# Reshaping a nanobody against a ComN-like regulator

A tryptophan sits on a helix of the target, a ComN-like post-transcriptional regulator from Paenibacillaceae, where the nanobody's CDR1 and CDR2 loops meet it. Every structure and outcome here reflects how a predictive model sees the interface, and none comes from an experiment.

Target: MAEEQIPVEEDDYEEDQARNDEEWDEAYMSRVIEELCISKAEEFRLLGYEQVTGADVWQCVSEPYIKTGMPRLHRIVNDILTLKITKFMNQMTLNAYKGIEF

Starting nanobody: QVQLVESGGGLVQAGGSLRLSCAASGRTWIINTMGWFRRAPGKEREFVATIRRIDGNTFYTDSVKGRFTISRDHAKNTVSLQMNSLRPEDTAVYYCAAGRGARATPDEGLYDYWGQGTRVTVSA

Predicted complex (target, then binder):
């Protein structure tokens, strides 16, 4: 559907919600997410947290998306780039408890 | 939400090779880890290999190290298991598994999505 109903297409701008039906190239999004998560993990590693991986970063960043749905790429990018070490470490602690069944 | 479909199973002679593939579809962005488990006749399902989606790091059970290689295809949400130097004791149903967790562990409890399995038979 190559429709040009553009004037209402702020939804086509990068800020649209995940409810938009536009087909995203999952491979492209996946590569962007991977590269940024790896880079953020390196940032945390340089701060002394040697065991942090890109997968840990993605698990942390994507946790809210389970409930709200996947946002548009620009929001994901922002969430990765602004992730603070203190928020990350708190989330890692919570994930450890969820992995240990009581 | 996530479906996993295995392919590539079959019958092969000892010493031979086989490549399994697993295609993920649906909400694949929630997957951090994909891997392979197997169940031999009369045995419990056991871990074989896992790969992290983000950094491609891999982990293998000892009995397959050096013979099996797990790999991923970024463009297609596909994970493959190249199995070389196959032995009769590799005969099993091989299951693709995927999980949200970032831990590359043999614990099957950390994998939320499972395929239906593909049969591999290695004849002497």
């Amino acid at each position: 559907m190559a429709e040009e109903q553009i004037p209402v297409e702020e939804d086509d701008y990068e800020e649209d919600q995940a409810r938009n039906d536009e087909e995203w190239d999952e491979a492209y999004m996946s590569r962007v997410i991977e590269e940024l998560c790896i880079s953020k993990a390196e940032e945390f590693r340089l701060l002394g947290y040697e065991q942090v991986t890109g997968a840990d970063v993605w698990q942390c960043v994507s946790e809210p998306y389970i409930k709200t749905g996947m946002p548009r790429l620009h929001r994901i990018v922002n969430d990765i780039l602004t992730l603070k070490i203190t928020k990350f470490m708190n989330q890692m602690t919570l994930n450890a408890y969820k992995g240990i069944e009581f | 939400q996530v479906q996993l479909v295995e392919s590539g199973g079959g019958l092969v002679q000892a010493g031979g090779s086989l490549r399994l593939s697993c295609a993920a579809s649906g909400r694949t962005w929630i997957i951090n880890t994909m891997g392979w488990f197997r169940r031999a006749p009369g045995k419990e399902r056991e871990f074989v290999a896992t790969i992290r989606r983000i950094d491609g790091n891999t982990f293998y059970t000892d009995s397959v190290k050096g013979r099996f290689t797990i790999s991923r295809d970024h463009a297609k949400n596909t994970v493959s298991l190249q199995m070389n130097s196959l032995r009769p004791e590799d005969t099993a149903v091989y299951y693709c598994a995927a999980g949200r967790g970032a831990r590359a562990t043999p614990d099957e409890g950390l994998y939320d999505y499972w395929g239906q399995g593909t049969r591999v038979t290695v004849s002497a």

Numbering runs sequentially along each chain, without an antibody scheme, and that target tryptophan is W58. Each step makes one or more swaps in the parent, the best nanobody so far. Swaps carry forward only when they yield a new parent.

## CDR1 and the target's aromatic residues

Step 1 is R27K+T28S. Binder R27 grazes target Y65 and I66, and T28 grazes target E26. Computed binding is about level. Neither new residue keeps a steady contact, suggesting that the old ones contribute little in this pose.

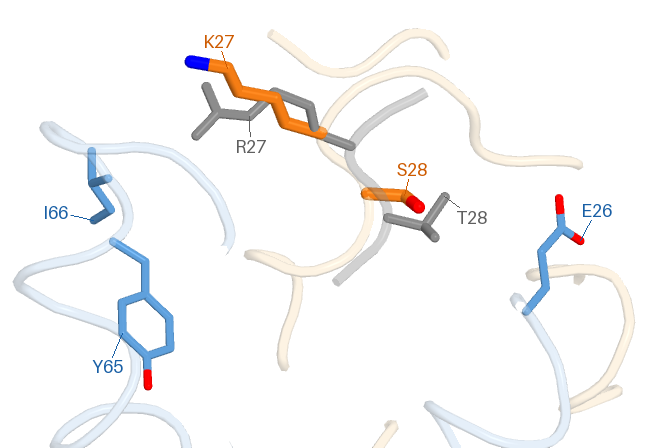
R27K+T28S near target E26, Y65 and I66, with old side chains gray, new ones orange and target residues blue. Each close-up shows one of several predicted models, with close polar atoms joined by dashes; the text follows the consensus of the predictions, so the two can differ.

Step 2, R27Y, replaces the same arginine at the edge of target Y65 and I66. Predicted binding is weaker, and no reliable pose emerges. Since lysine is tolerated, a flexible, positive side chain may suit this spot better than a ring.

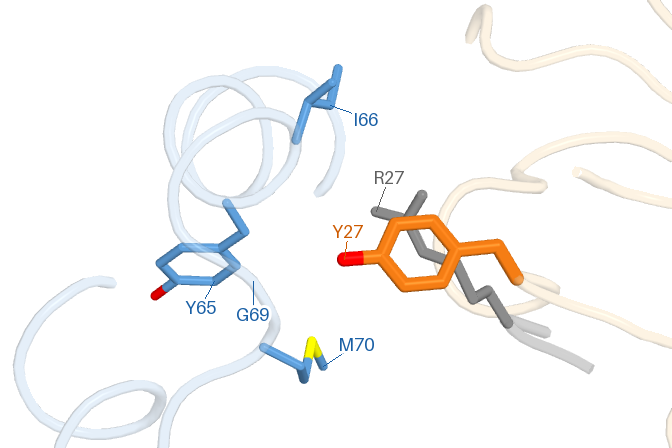
R27Y near target Y65, I66, G69 and M70.

Step 3 makes W29F. Binder W29 rests against target Y65 and M70, while its backbone hydrogen-bonds to target W58. The score hardly moves. Phenylalanine keeps these contacts, so a smaller aromatic ring seems sufficient, though the parent retains tryptophan.

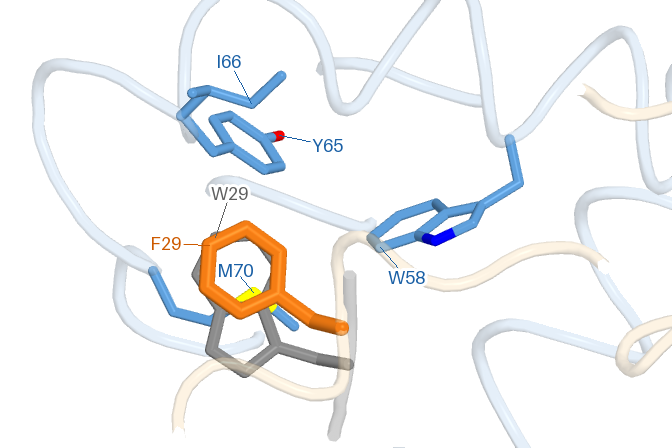
W29F with target W58, Y65, I66 and M70.

## The loops around the W58 helix

Step 4, I54M, alters a residue nestled among target E34, I38, G54, A55 and W58. Predicted binding is essentially unchanged. Methionine trades target I38 for C37 and keeps the rest, apparently an even exchange between hydrophobic side chains.

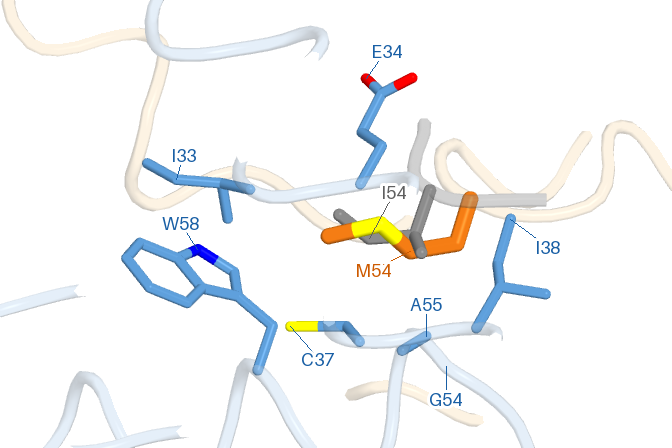
I54M among target E34, C37, I38, G54, A55 and W58.

Step 5 combines W29F+A102T. Alongside the ring at target Y65 and M70, it changes an alanine that lies against target A55, D56 and Q59 and bonds to Q59 through its backbone. Computed binding goes down sharply, leaving no trustworthy pose. W29F alone is neutral, so the branched threonine probably crowds the helix.

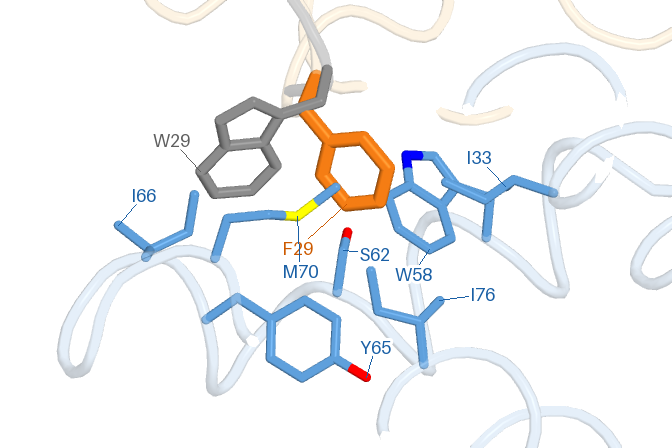
W29F, overlaid on the parent's pose, near target W58, Y65 and M70.

In step 6, R100I replaces a CDR3 arginine that leans on target I66. The variant is far inferior by the score and cannot be placed with confidence. Isoleucine may lack the reach or charge needed near target E63, or it may distort the loop.

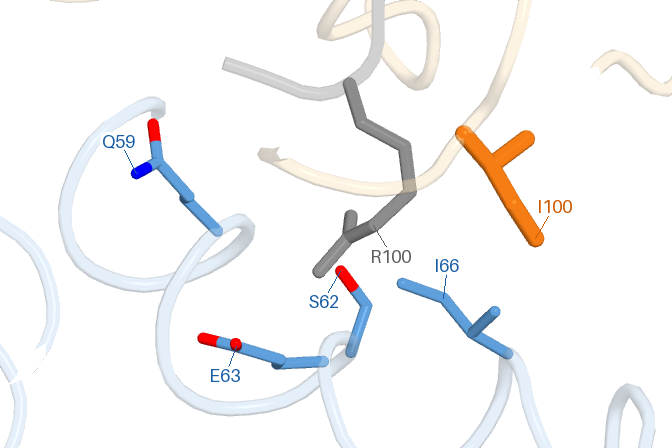
R100I near target Q59, S62, E63 and I66.

Step 7, W29F+R53W, pairs the earlier ring swap with one at an arginine that hydrogen-bonds to target S30. Predicted binding weakens, and the pose is uncertain. The bulky new tryptophan is the likelier cause, given that W29F is tolerated alone.

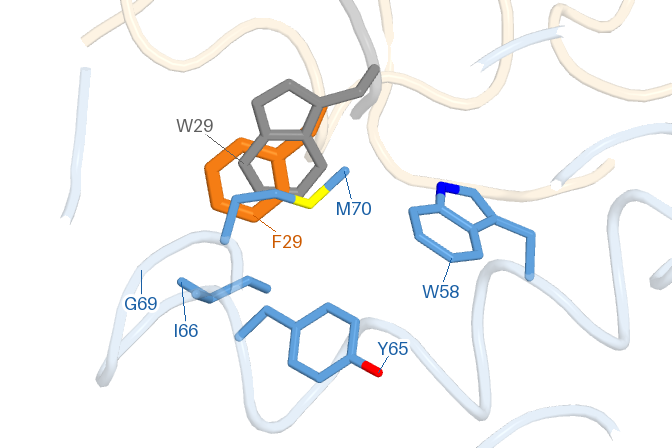
W29F beside target W58, Y65, I66 and M70.

## CDR2 and the start of the helix

Step 8 is D55E, at an aspartate that only brushes target T53. Computed binding goes up greatly, and this becomes the parent. The glutamate lies against target T53 and G54 and hydrogen-bonds to the backbone of target G54 and A55.

A helix's first turn exposes backbone NH groups that welcome a negative charge, and the extra methylene probably brings the carboxylate within reach. Elsewhere, binder R27 gains a bond to the backbone of target I66, while binder R53 loses its bond to target S30.

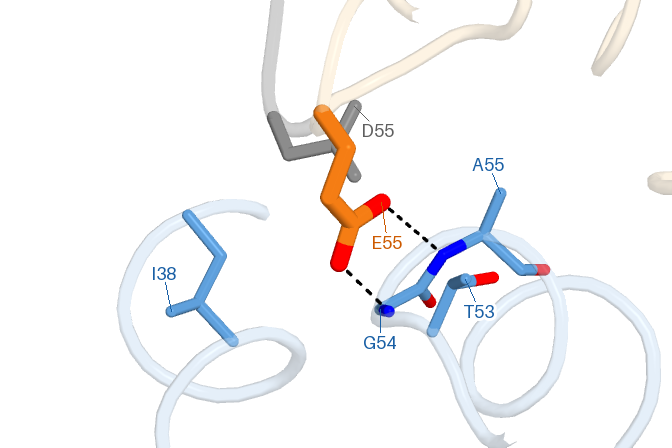
D55E with target I38, T53, G54 and A55.

Step 9 makes R52N+I54P. Binder R52 touches target T53, and I54 touches target E34, I38 and G54. By the score, the result is inferior. Proline keeps the isoleucine's contacts and adds target A55, which asparagine only skims. Losing the arginine's reach or stiffening the loop could each be responsible.

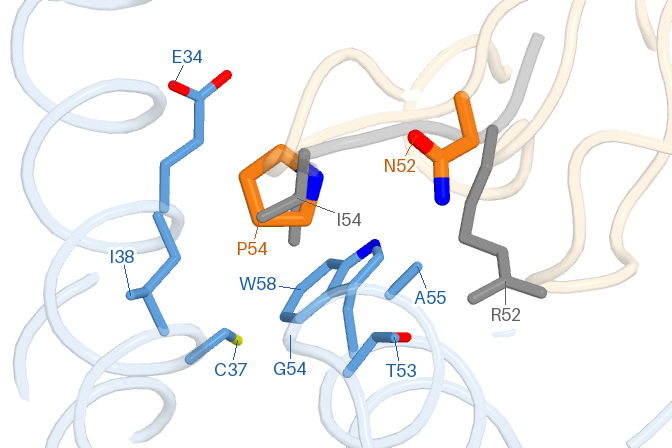
R52N+I54P near target E34, I38, T53, G54 and A55.

## CDR2, CDR3 and the target's tail

Step 10 tries R53L+A104L, where the arginine now lies against target W58 and the alanine against target F102. Predicted binding is stronger, and both swaps carry forward. Binder L53 has no lasting contact, L104 lightly meets target I100, E101 and F102, and binder I54 regains target W58. These contacts do not clearly explain the gain, and neither swap can be credited alone.

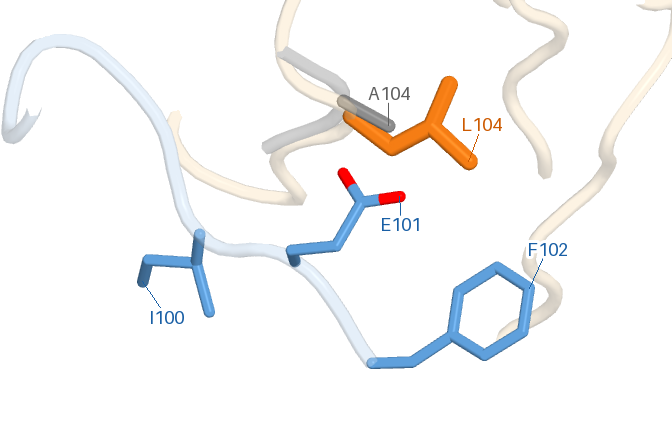
A104L beside target I100, E101 and F102.

Step 11 is T33V+E55D. Binder T33 has no steady partner, whereas E55 bonds to the backbone of target G54 and A55. Computed binding falls steeply. Valine also stays out of contact, and aspartate loses the backbone bonds. This mirrors step 8, pointing to the shorter acid as the main cause.

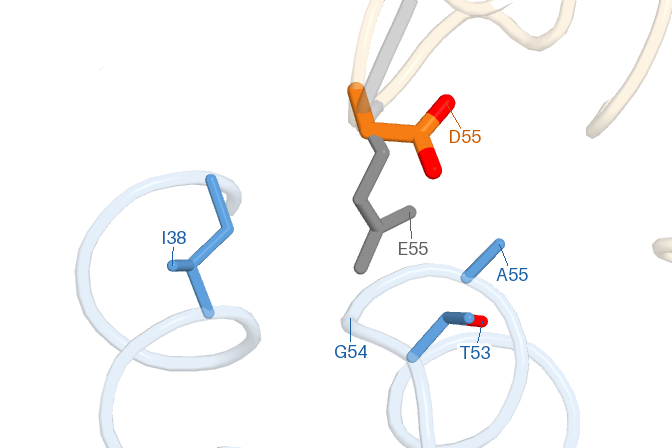
E55D with target I38, T53, G54 and A55.

Step 12, T105E, changes a residue that grazes target I100. The variant scores as inferior. Glutamate finds no stable partner, and CDR3 loses hydrogen bonds to target Q59 and Q51, perhaps because the loop shifts.

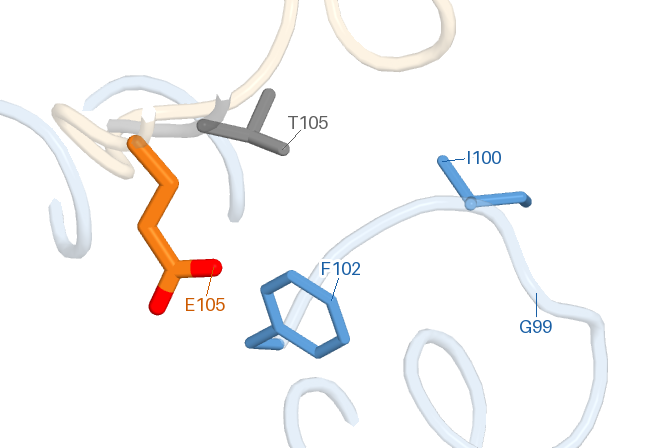
T105E near target G99, I100 and F102.

Step 13 introduces N57D+G109E at positions with no steady hold on the target. Computed binding goes up, making this the parent. Neither new acid settles against the target, so the contacts leave the gain unexplained.

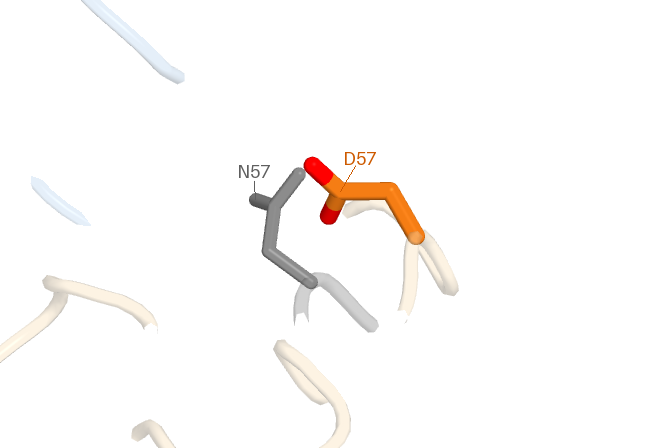
N57D, with no target residue close enough to draw.

## Along the face of the helix

Step 14 makes E55Q, at the glutamate bonded to the backbone of target G54 and A55. Predicted binding is much weaker, with no dependable pose. Glutamine has the length without the charge, and aspartate the charge without the length, so this site appears to need both.

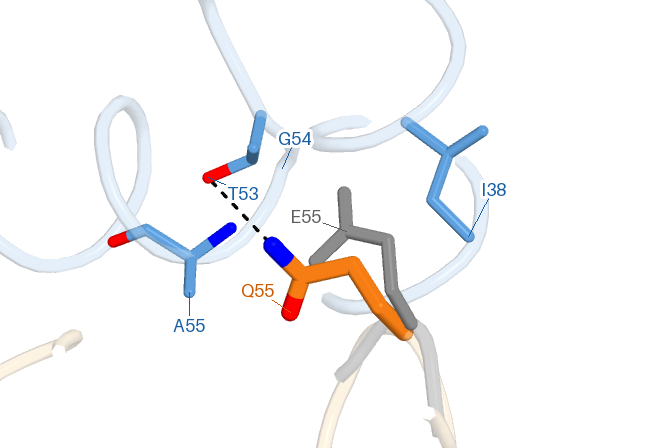
E55Q near target I38, T53, G54 and A55.

Step 15 is N32H+I54W. Binder N32 touches target A55, and I54 sits among target E34, I38, G54, A55 and W58. The pair is far inferior by the score. Histidine moves onto target W58 and Q59, tryptophan reaches target I33 and C37, and binder R52 and E55 lose packing at the start of the helix. One or both larger side chains may push CDR2 out of place.

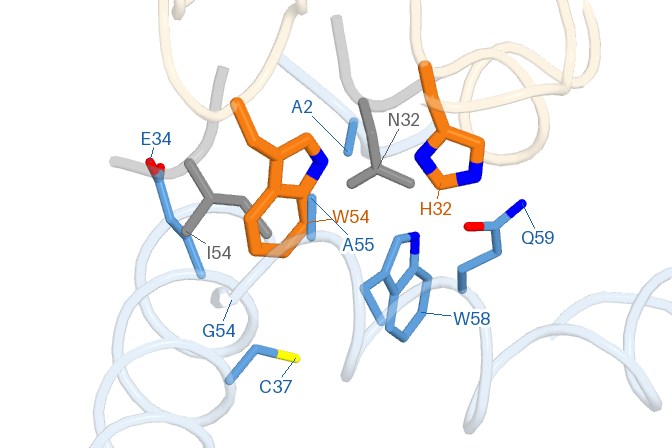
N32H+I54W among target E34, C37, G54, A55, W58 and Q59.

Step 16 tries R27K+N32S, where arginine touches target I66 and bonds to its backbone, and asparagine meets target A55. Computed binding goes down. Lysine keeps the bond but not the packing, and serine only skims target A55 and Q59. Either loosened contact could account for the drop.

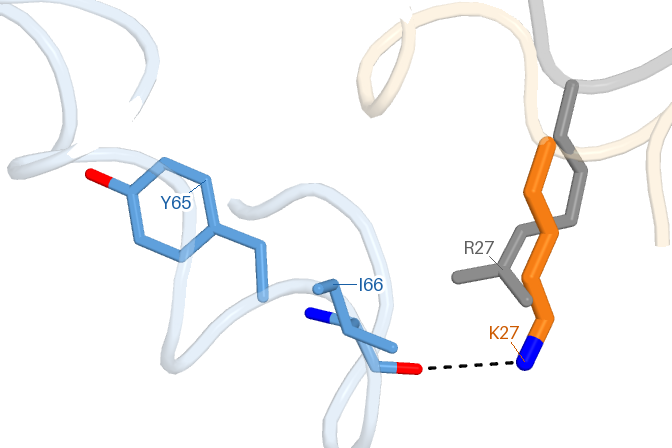
R27K beside target Y65 and I66.

Step 17 combines W29F+A102M. Binder W29 now covers target S62, Y65, I66 and M70, while A102 lies against target A55 and D56. Predicted binding weakens greatly, and the pose is unresolved. As in step 5, the likely problem is a larger side chain in the alanine's tight space, although neither step tests that swap alone.

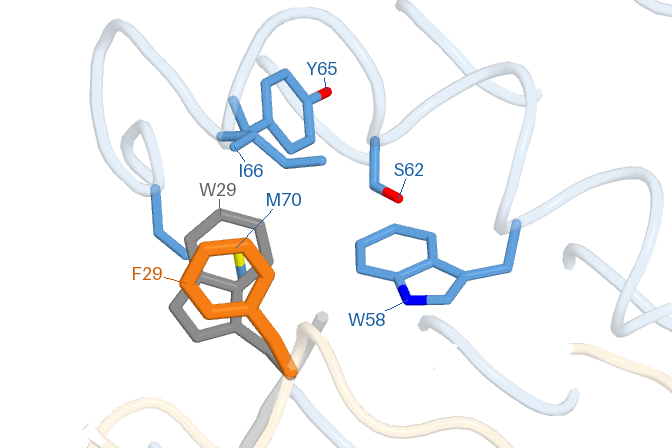
W29F with target W58, S62, Y65, I66 and M70.

## The whole interface

The best design is the parent from step 13, carrying R53L+D55E+N57D+A104L+G109E. Its predicted binding is far stronger than the starting nanobody's, and its interface is modelled with confidence.

Final nanobody: QVQLVESGGGLVQAGGSLRLSCAASGRTWIINTMGWFRRAPGKEREFVATIRLIEGDTFYTDSVKGRFTISRDHAKNTVSLQMNSLRPEDTAVYYCAAGRGARLTPDEELYDYWGQGTRVTVSA

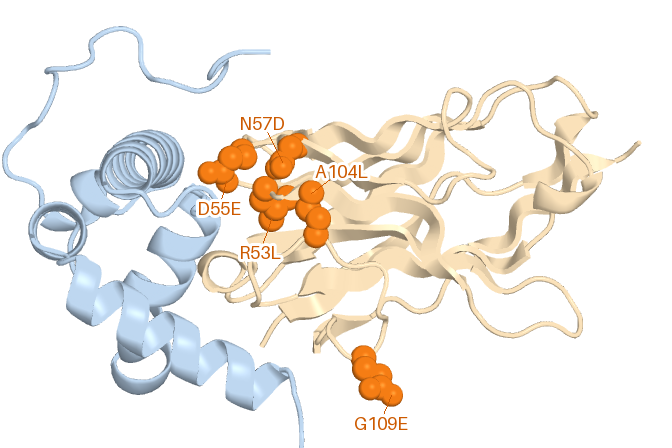
The final complex, with the target pale blue, the binder pale orange and side chains that differ from the start as orange spheres.

Above all, the predictions favor glutamate at binder position 55, reaching the backbone of target G54 and A55. Beside it they favor keeping binder R52 and N32, with a medium-sized hydrophobic residue at 54. CDR1 does well with an aromatic ring at 29 against target Y65 and M70, and arginine at 27 beside target I66. In CDR3, the predictions support keeping R100 and the small A102.

The swaps to avoid are those that shorten or neutralize binder E55, put tyrosine at 27 or isoleucine at 100, or add glutamate at 105. Extra bulk at binder positions 32, 53, 54 and 102 also looks unfavorable, though that evidence comes from paired swaps.